Our target is an SRPBCC family protein, with this sequence: MDTYIFTYETTVDAPIEEVWSFFRTAENLVKITSFPTITLHSDPETREGNTIRMKMGLGPVGSDWHSYIQEVKPHEYFVDVGVKLPFPLKSWRHTHSFVKRGDSTVMRDNVEIQSILPTSILRLALHGMFRGRADAVRRHFNRL

We start from this 64-residue minibinder: NPPTRDEKLVFASMVIWGAKYVLAKAEAFDDDEGDPVILDDEEIEELRAVIEALERLLRAVEAQ

The predicted pose of the binder on its target:
Amino acid sequence: MDTYIFTYETTVDAPIEEVWSFFRTAENLVKITSFPTITLHSDPETREGNTIRMKMGLGPVGSDWHSYIQEVKPHEYFVDVGVKLPFPLKSWRHTHSFVKRGDSTVMRDNVEIQSILPTSILRLALHGMFRGRADAVRRHFNRL
Amino acid sequence: NPPTRDEKLVFASMVIWGAKYVLAKAEAFDDDEGDPVILDDEEIEELRAVIEALERLLRAVEAQ
């Protein structure tokens, strides 16, 4: 089973301190995510050693996603590793990087994934997910 | 273990949602919320066909 590497870049019109602070808890991203519904069942802090337990729901049905926060370097990056993943994911390692660009912040996502999906379908699903996430984050900061 | 019915439903729904989101961005043109999504007509037709196939699969799983 080959590892697929997906990357995505998002420019957010907000200072790096504000963008970093936004990601210090999974609660913030959950609140702005319109699809799927995500519920949190653990301490949601982005802290090394913490496992964030999420359930992704569509009404009465759901799938678990538990992410272990492996590494945090404030204002630079954090890494989460899937310890319980929804079908059909087999592994997930996500590096969230933040780079100051003037008064803005560049968010970079690097995801190392193993899945039973064909690469073309996986790429499509990830593109949709990360573009949707990027748009939601930008809307959040444009309202401040 | 094979995926449960619920796991299949959640997965299919998420892929369909993501594919439709990308398609909508490609068709919107002048979208200034982010980088443009550029797909030619053949890529758009292929994406629509994939969405339709996944929706048929989703309905078949729902009928189980």

Every structure and binding effect here is computed, not measured.

Our first mutant carries p.Asp31Glu and p.Glu33Arg in the binder's loop. Asp31 forms a salt bridge with target Arg131, and Glu33 engages target Arg138 and Arg139. The computed result is weaker binding. Neither replacement keeps a steady contact, and Arg33 is probably repelled by those arginines. The starting sequence remains our working design, which changes only when a mutant beats it.

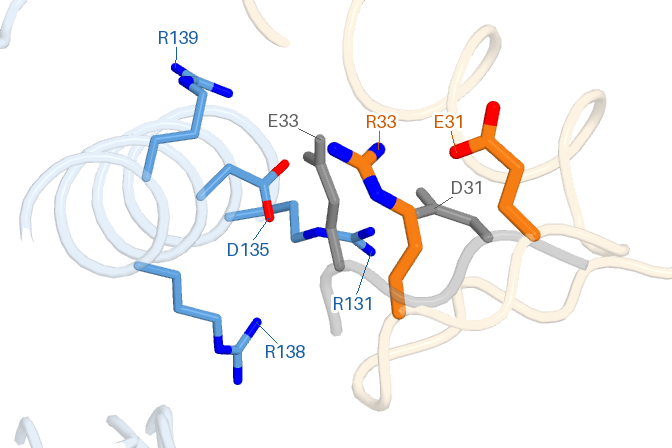
Here are p.Asp31Glu and p.Glu33Arg, old side chains gray and new ones orange, with target Arg131, Asp135, Arg138 and Arg139 in blue. These views use one predicted model apiece and draw its polar contacts as dashes; the discussion ignores those that don't recur across predictions.

Next come p.Glu7Ile, p.Val10Leu and p.Asp31Gln. On the target, the original residues touch Phe87, a strand patch around Val61, and Arg131, respectively. Set against the working design, this mutant is predicted to bind far more weakly. It finds no reliable placement, and we cannot single out an edit.

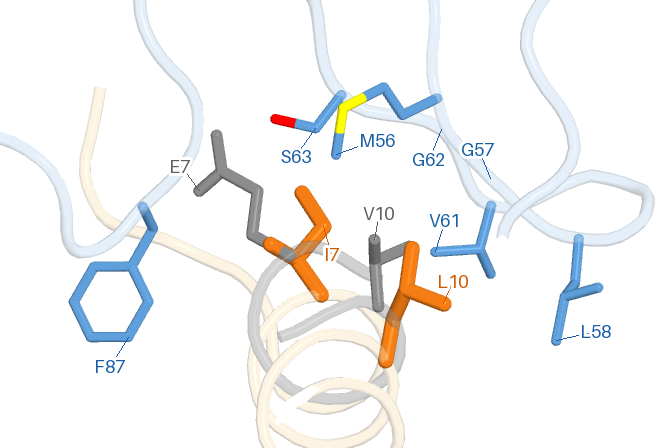
We see p.Val10Leu and p.Glu7Ile with target Leu58, Val61 and Phe87.

Now take p.Glu7Ser with p.Asp35Thr. Binder Glu7 rests on target Phe87, while binder Asp35 shares a backbone hydrogen bond with target Arg131. In the modelled complex, the pair greatly reduces affinity. No dependable arrangement emerges, and either edit could be responsible.

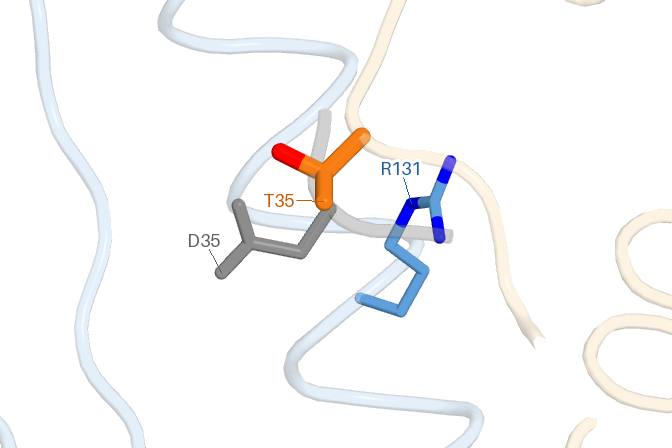
This is p.Asp35Thr beside target Arg131.

What about p.Asp35Asn alone, at that same link to target Arg131? According to the prediction, the binder becomes far worse at holding the target. Its placement is uncertain; perhaps this version of the loop depends on the negative charge.

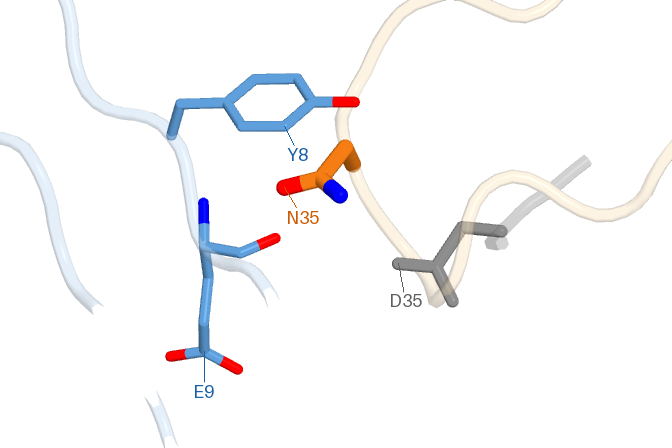
Overlaid on the earlier pose, p.Asp35Asn appears with target Tyr8 and Glu9.

In the binder's first helix, Ser13 only grazes target Phe35 and Leu58. If we introduce p.Ser13Leu, we see looser predicted binding. The leucine does settle against target Leu58, but binder Tyr21 stops packing against target Asp135. Possibly the extra bulk shifts the helix.

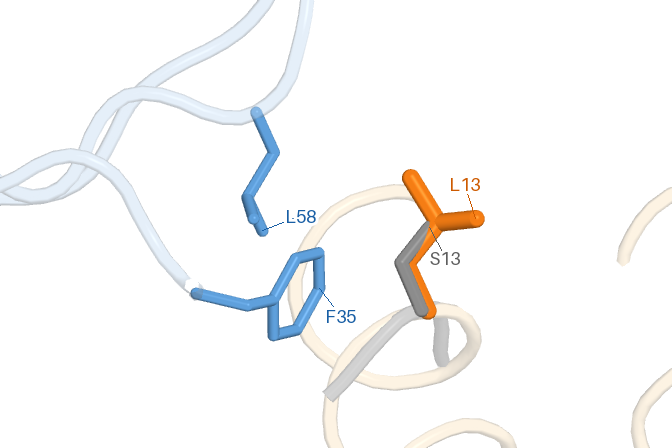
Here is p.Ser13Leu with target Phe35 and Leu58.

Along that helix, p.Met14Trp and p.Val22His replace a methionine touching target Pro36 and Met56 and a valine touching target His127. The computation gives much weaker binding, with no trustworthy placement. Crowding by the larger rings is plausible, though neither edit is isolated.

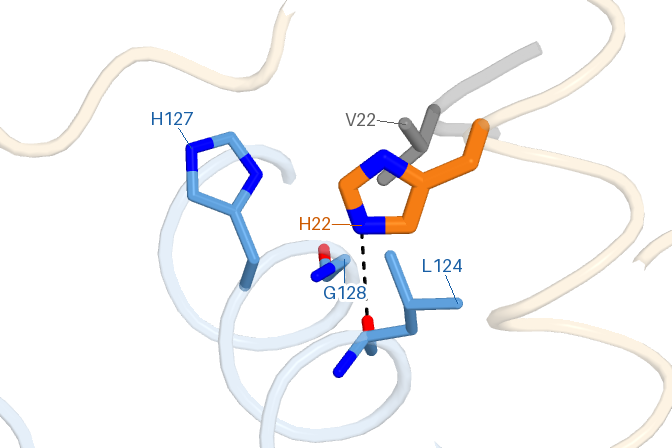
We see p.Val22His with target Leu124, His127 and Gly128.

With p.Met14Ala, we shorten that same methionine beside target Pro36 and Met56. This mutant is a weaker predicted binder than the working design. Alanine merely brushes target Phe35, suggesting that methionine's flexible, nonpolar reach helps fill this space.

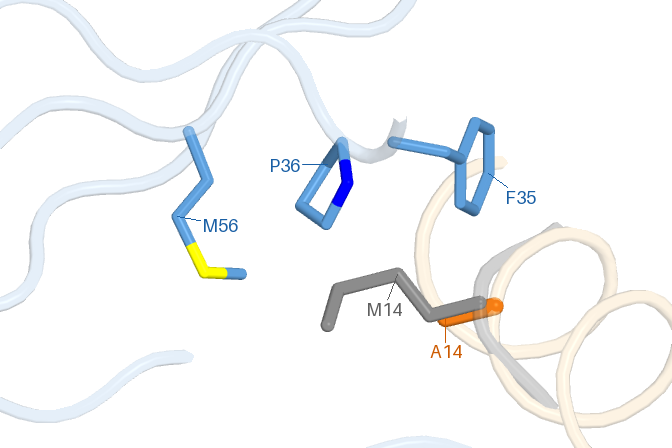
This is p.Met14Ala with target Phe35, Pro36 and Met56.

Consider p.Phe11Asp, where the binder's ring lies against target Phe87, Pro88 and Leu117. The edit sharply lowers modelled affinity, leaving no convincing complex. Burying a carboxylate against such a greasy patch is probably costly.

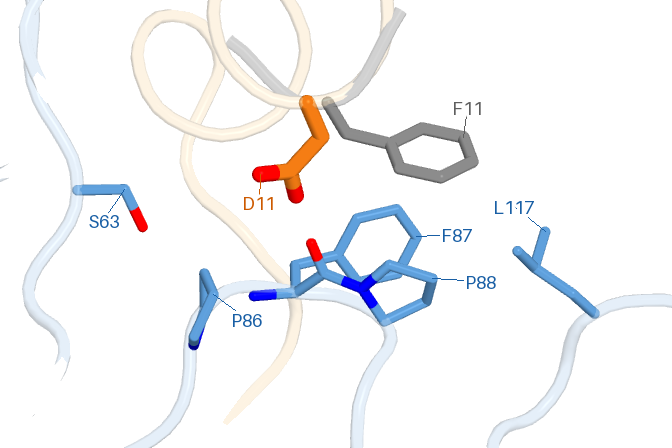
Laid onto the earlier pose, p.Phe11Asp appears with target Phe87, Pro88 and Leu117.

Now we combine p.Tyr21Trp, p.Lys25Thr and p.Asp31Ser. The original residues all contact target Arg131; the tyrosine also hydrogen-bonds to target Asp135, with which the lysine forms a salt bridge. The prediction makes this binder much worse at holding on. Its position is unresolved, perhaps because neighboring polar interactions disappear together.

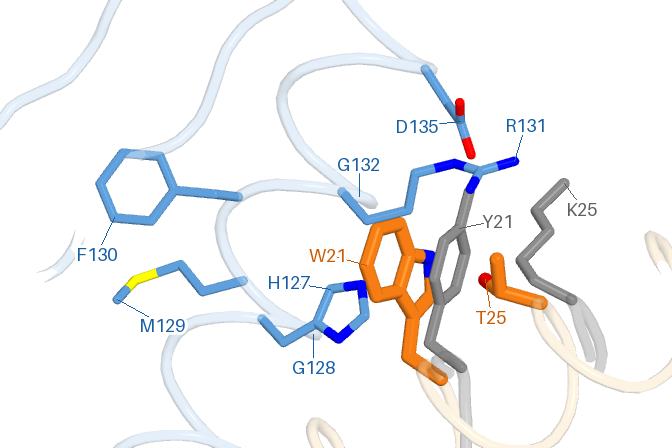
On the earlier pose, we see p.Tyr21Trp and p.Lys25Thr with target Arg131, Gly132 and Asp135.

Back in the loop, binder Gly34 skims target Arg131 and Arg138. Introduce p.Gly34Glu, and we see tighter predicted binding. The glutamate itself makes no steady contact, but binder Glu33 and Asp35 gain salt bridges to target Arg131. Glu33 also leaves target Arg138, Arg139 and the like-charged Asp135. The benefit likely comes from a rearranged loop. This becomes the working design.

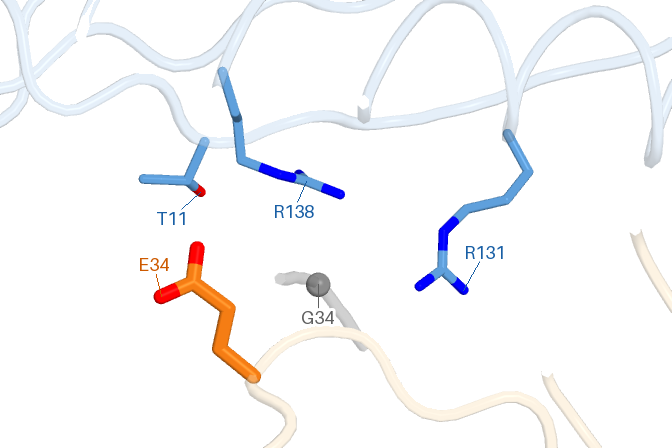
Here is p.Gly34Glu with target Thr11, Arg131 and Arg138.

Next is p.Asp31Pro, at a loop position that now lacks any steady target contact. Computed binding is tighter. Proline makes no lasting contact either, although binder Val22 gains packing against target Leu124. Its ring may restrain the loop in a useful shape. We carry it forward.

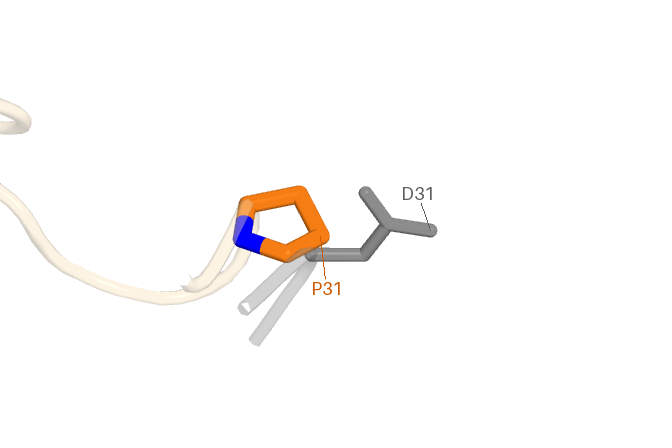
This is p.Asp31Pro, with no target residue near enough to draw.

Near the binder's amino terminus, p.Pro3Ile replaces a proline resting on target Phe87. Against the working design, this mutant is a far weaker predicted binder. Isoleucine touches the same ring, so the contacts don't explain the loss.

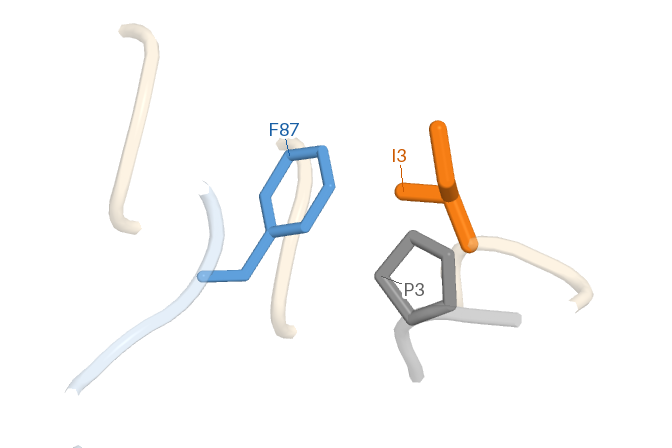
We see p.Pro3Ile beside target Phe87.

With p.Val10Arg, we change a helix residue lying against target Leu58, Val61, Gly62 and Ser63. Modelled affinity drops steeply, and no reliable placement remains. A long, charged side chain probably fits poorly against this close, largely nonpolar surface.

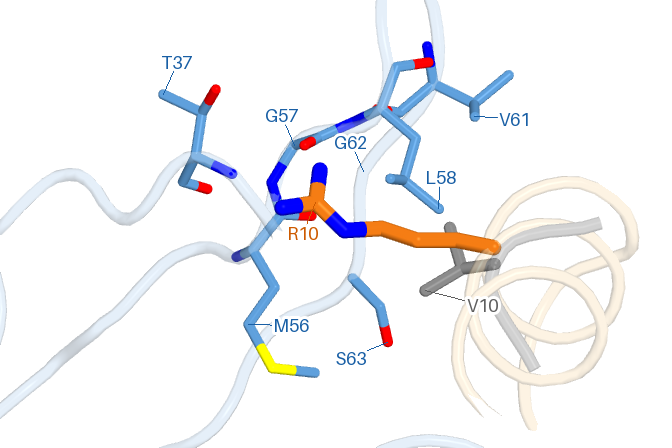
Overlaid on the earlier pose, p.Val10Arg appears with target Met56, Leu58, Val61 and Ser63.

Now take p.Asp6Glu, p.Trp17His and p.Tyr21Arg. On the target, the original residues touch Val61, Phe35, and the helix around Arg131 and Asp135, respectively. The binder is predicted to become far worse at holding on, with no settled position. Reduced aromatic packing or repulsion between arginines could contribute, but we cannot separate the edits.

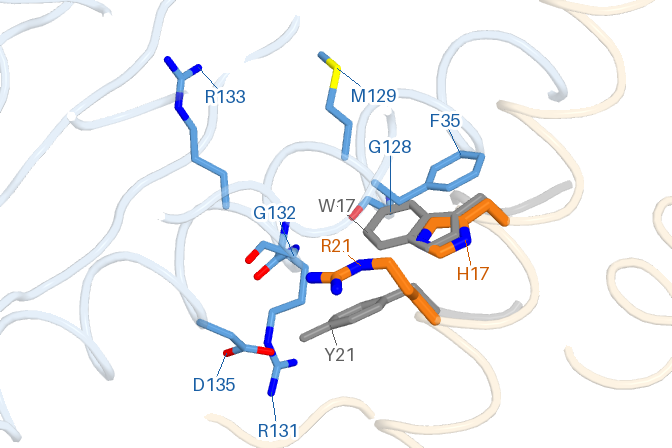
On the earlier pose, we see p.Trp17His and p.Tyr21Arg with target Phe35, Arg131 and Asp135.

In the loop, binder Val37 lightly touches target His127 and Arg131. If we introduce p.Val37Leu, we see much looser predicted binding. Leucine's contacts are just as faint, but binder Glu33 again approaches target Asp135. That meeting of like charges hints at a disturbed loop.

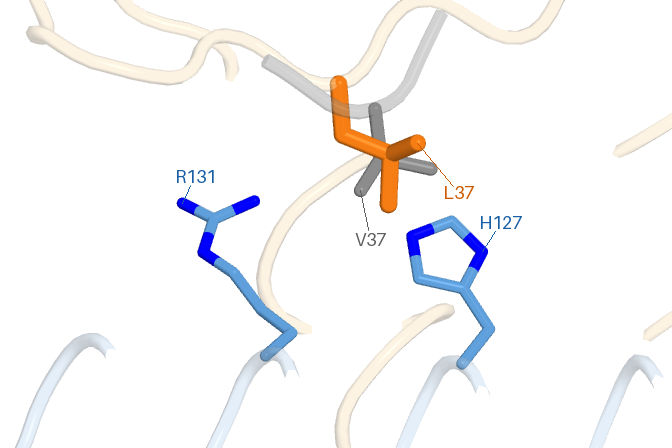
Here is p.Val37Leu with target His127 and Arg131.

Next we pair p.Phe11Gly with p.Asp35Asn. The phenylalanine covers target Phe87, Pro88 and Leu117. The aspartate now engages target Tyr8, Arg131 and Arg138, while sitting near target Asp135. The computation gives tighter binding, and both edits join the working design.

Binder Gly11 scarcely reaches target Phe87. Binder Asn35 loses the salt bridges and the like-charge encounter, keeps the backbone hydrogen bond with target Arg131, and bonds to the backbone of target Glu9. Elsewhere, binder Met14 and Tyr21 gain packing against target Met129 and Gly128. Since asparagine fared badly before, its effect seems to depend on the surrounding sequence, though neither edit can take sole credit.

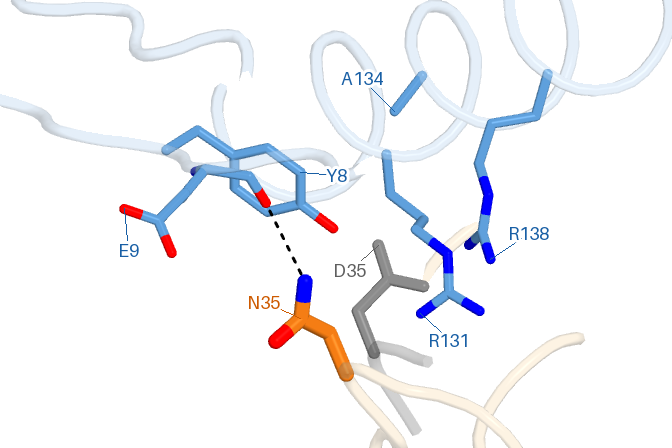
This is p.Asp35Asn with target Tyr8, Glu9, Arg131 and Arg138.

In the first helix, p.Ala19Leu enlarges a residue touching target Leu124. This mutant is predicted to bind about as well as the working design, and is not kept. Leucine additionally reaches target Ile121 and Ala125, but binder Val15 loses that alanine, and binder Asn35 loses its backbone bond with target Arg131. Gains and losses may cancel.

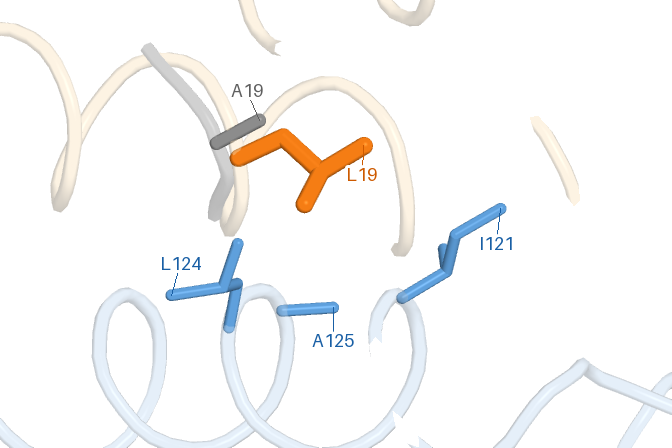
We see p.Ala19Leu with target Ile121, Leu124 and Ala125.

Now combine p.Leu9Ile, p.Ala19Leu and p.Phe29Gly. Binder Leu9 grazes target Leu58, binder Ala19 touches target Leu124, and the loop's Phe29 has no steady target partner. According to the prediction, this binder holds the target better, so we keep all three edits. Binder Ile9 remains peripheral, Gly29 makes no steady contact, and Leu19 packs as it does alone. Because that edit alone is neutral, the gain presumably involves one or both of the others, for reasons the contacts leave unclear.

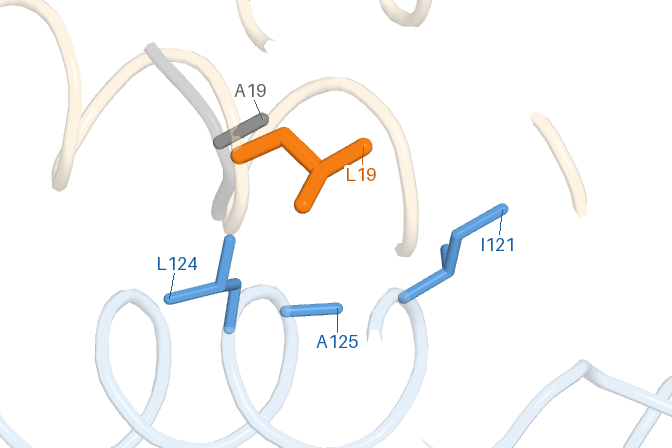
Here is p.Ala19Leu in the combined mutant, with target Ile121, Leu124 and Ala125.

That mutant is our best overall, predicted to bind far better than the start: NPPTRDEKIVGASMVIWGLKYVLAKAEAGDPDEENPVILDDEEIEELRAVIEALERLLRAVEAQ

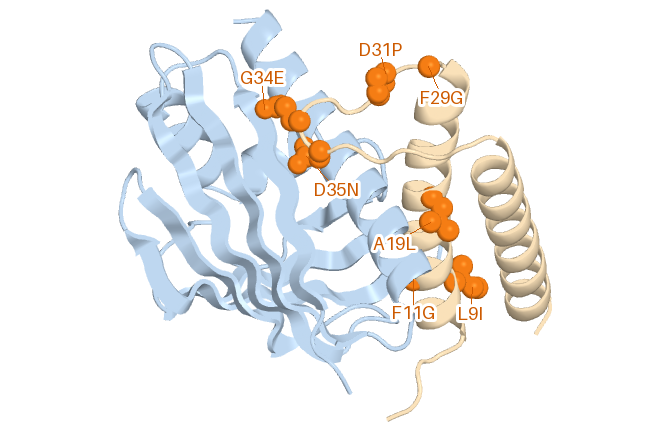
The whole final complex shows the target in pale blue and the binder in pale orange, with side chains that differ from the start as orange spheres.

So what does this target want? The predictions favor a binder helix with a fitted nonpolar face: compact Val10 against the target's strands, flexible Met14 beside target Pro36 and Met56, and Pro3 retained just before the helix. Position 19 accepts alanine or leucine. The best model also keeps binder Trp17 against target Phe35, binder Val22 against target Leu124 and His127, and binder Tyr21 and Lys25 paired with target Asp135, although these are only tested in combinations.

Around target Arg131 and Arg138, the predictions favor an acidic binder loop, with Asp30 and Glu34 supplying salt bridges in the final model, Asn35 supplying hydrogen bonds, and Pro31 probably setting the shape. They disfavor arginine at binder position 10, leucine at 13 or 37, and aspartate at 11, where even glycine is accommodated in combination. And added contacts alone do not ensure tighter predicted binding.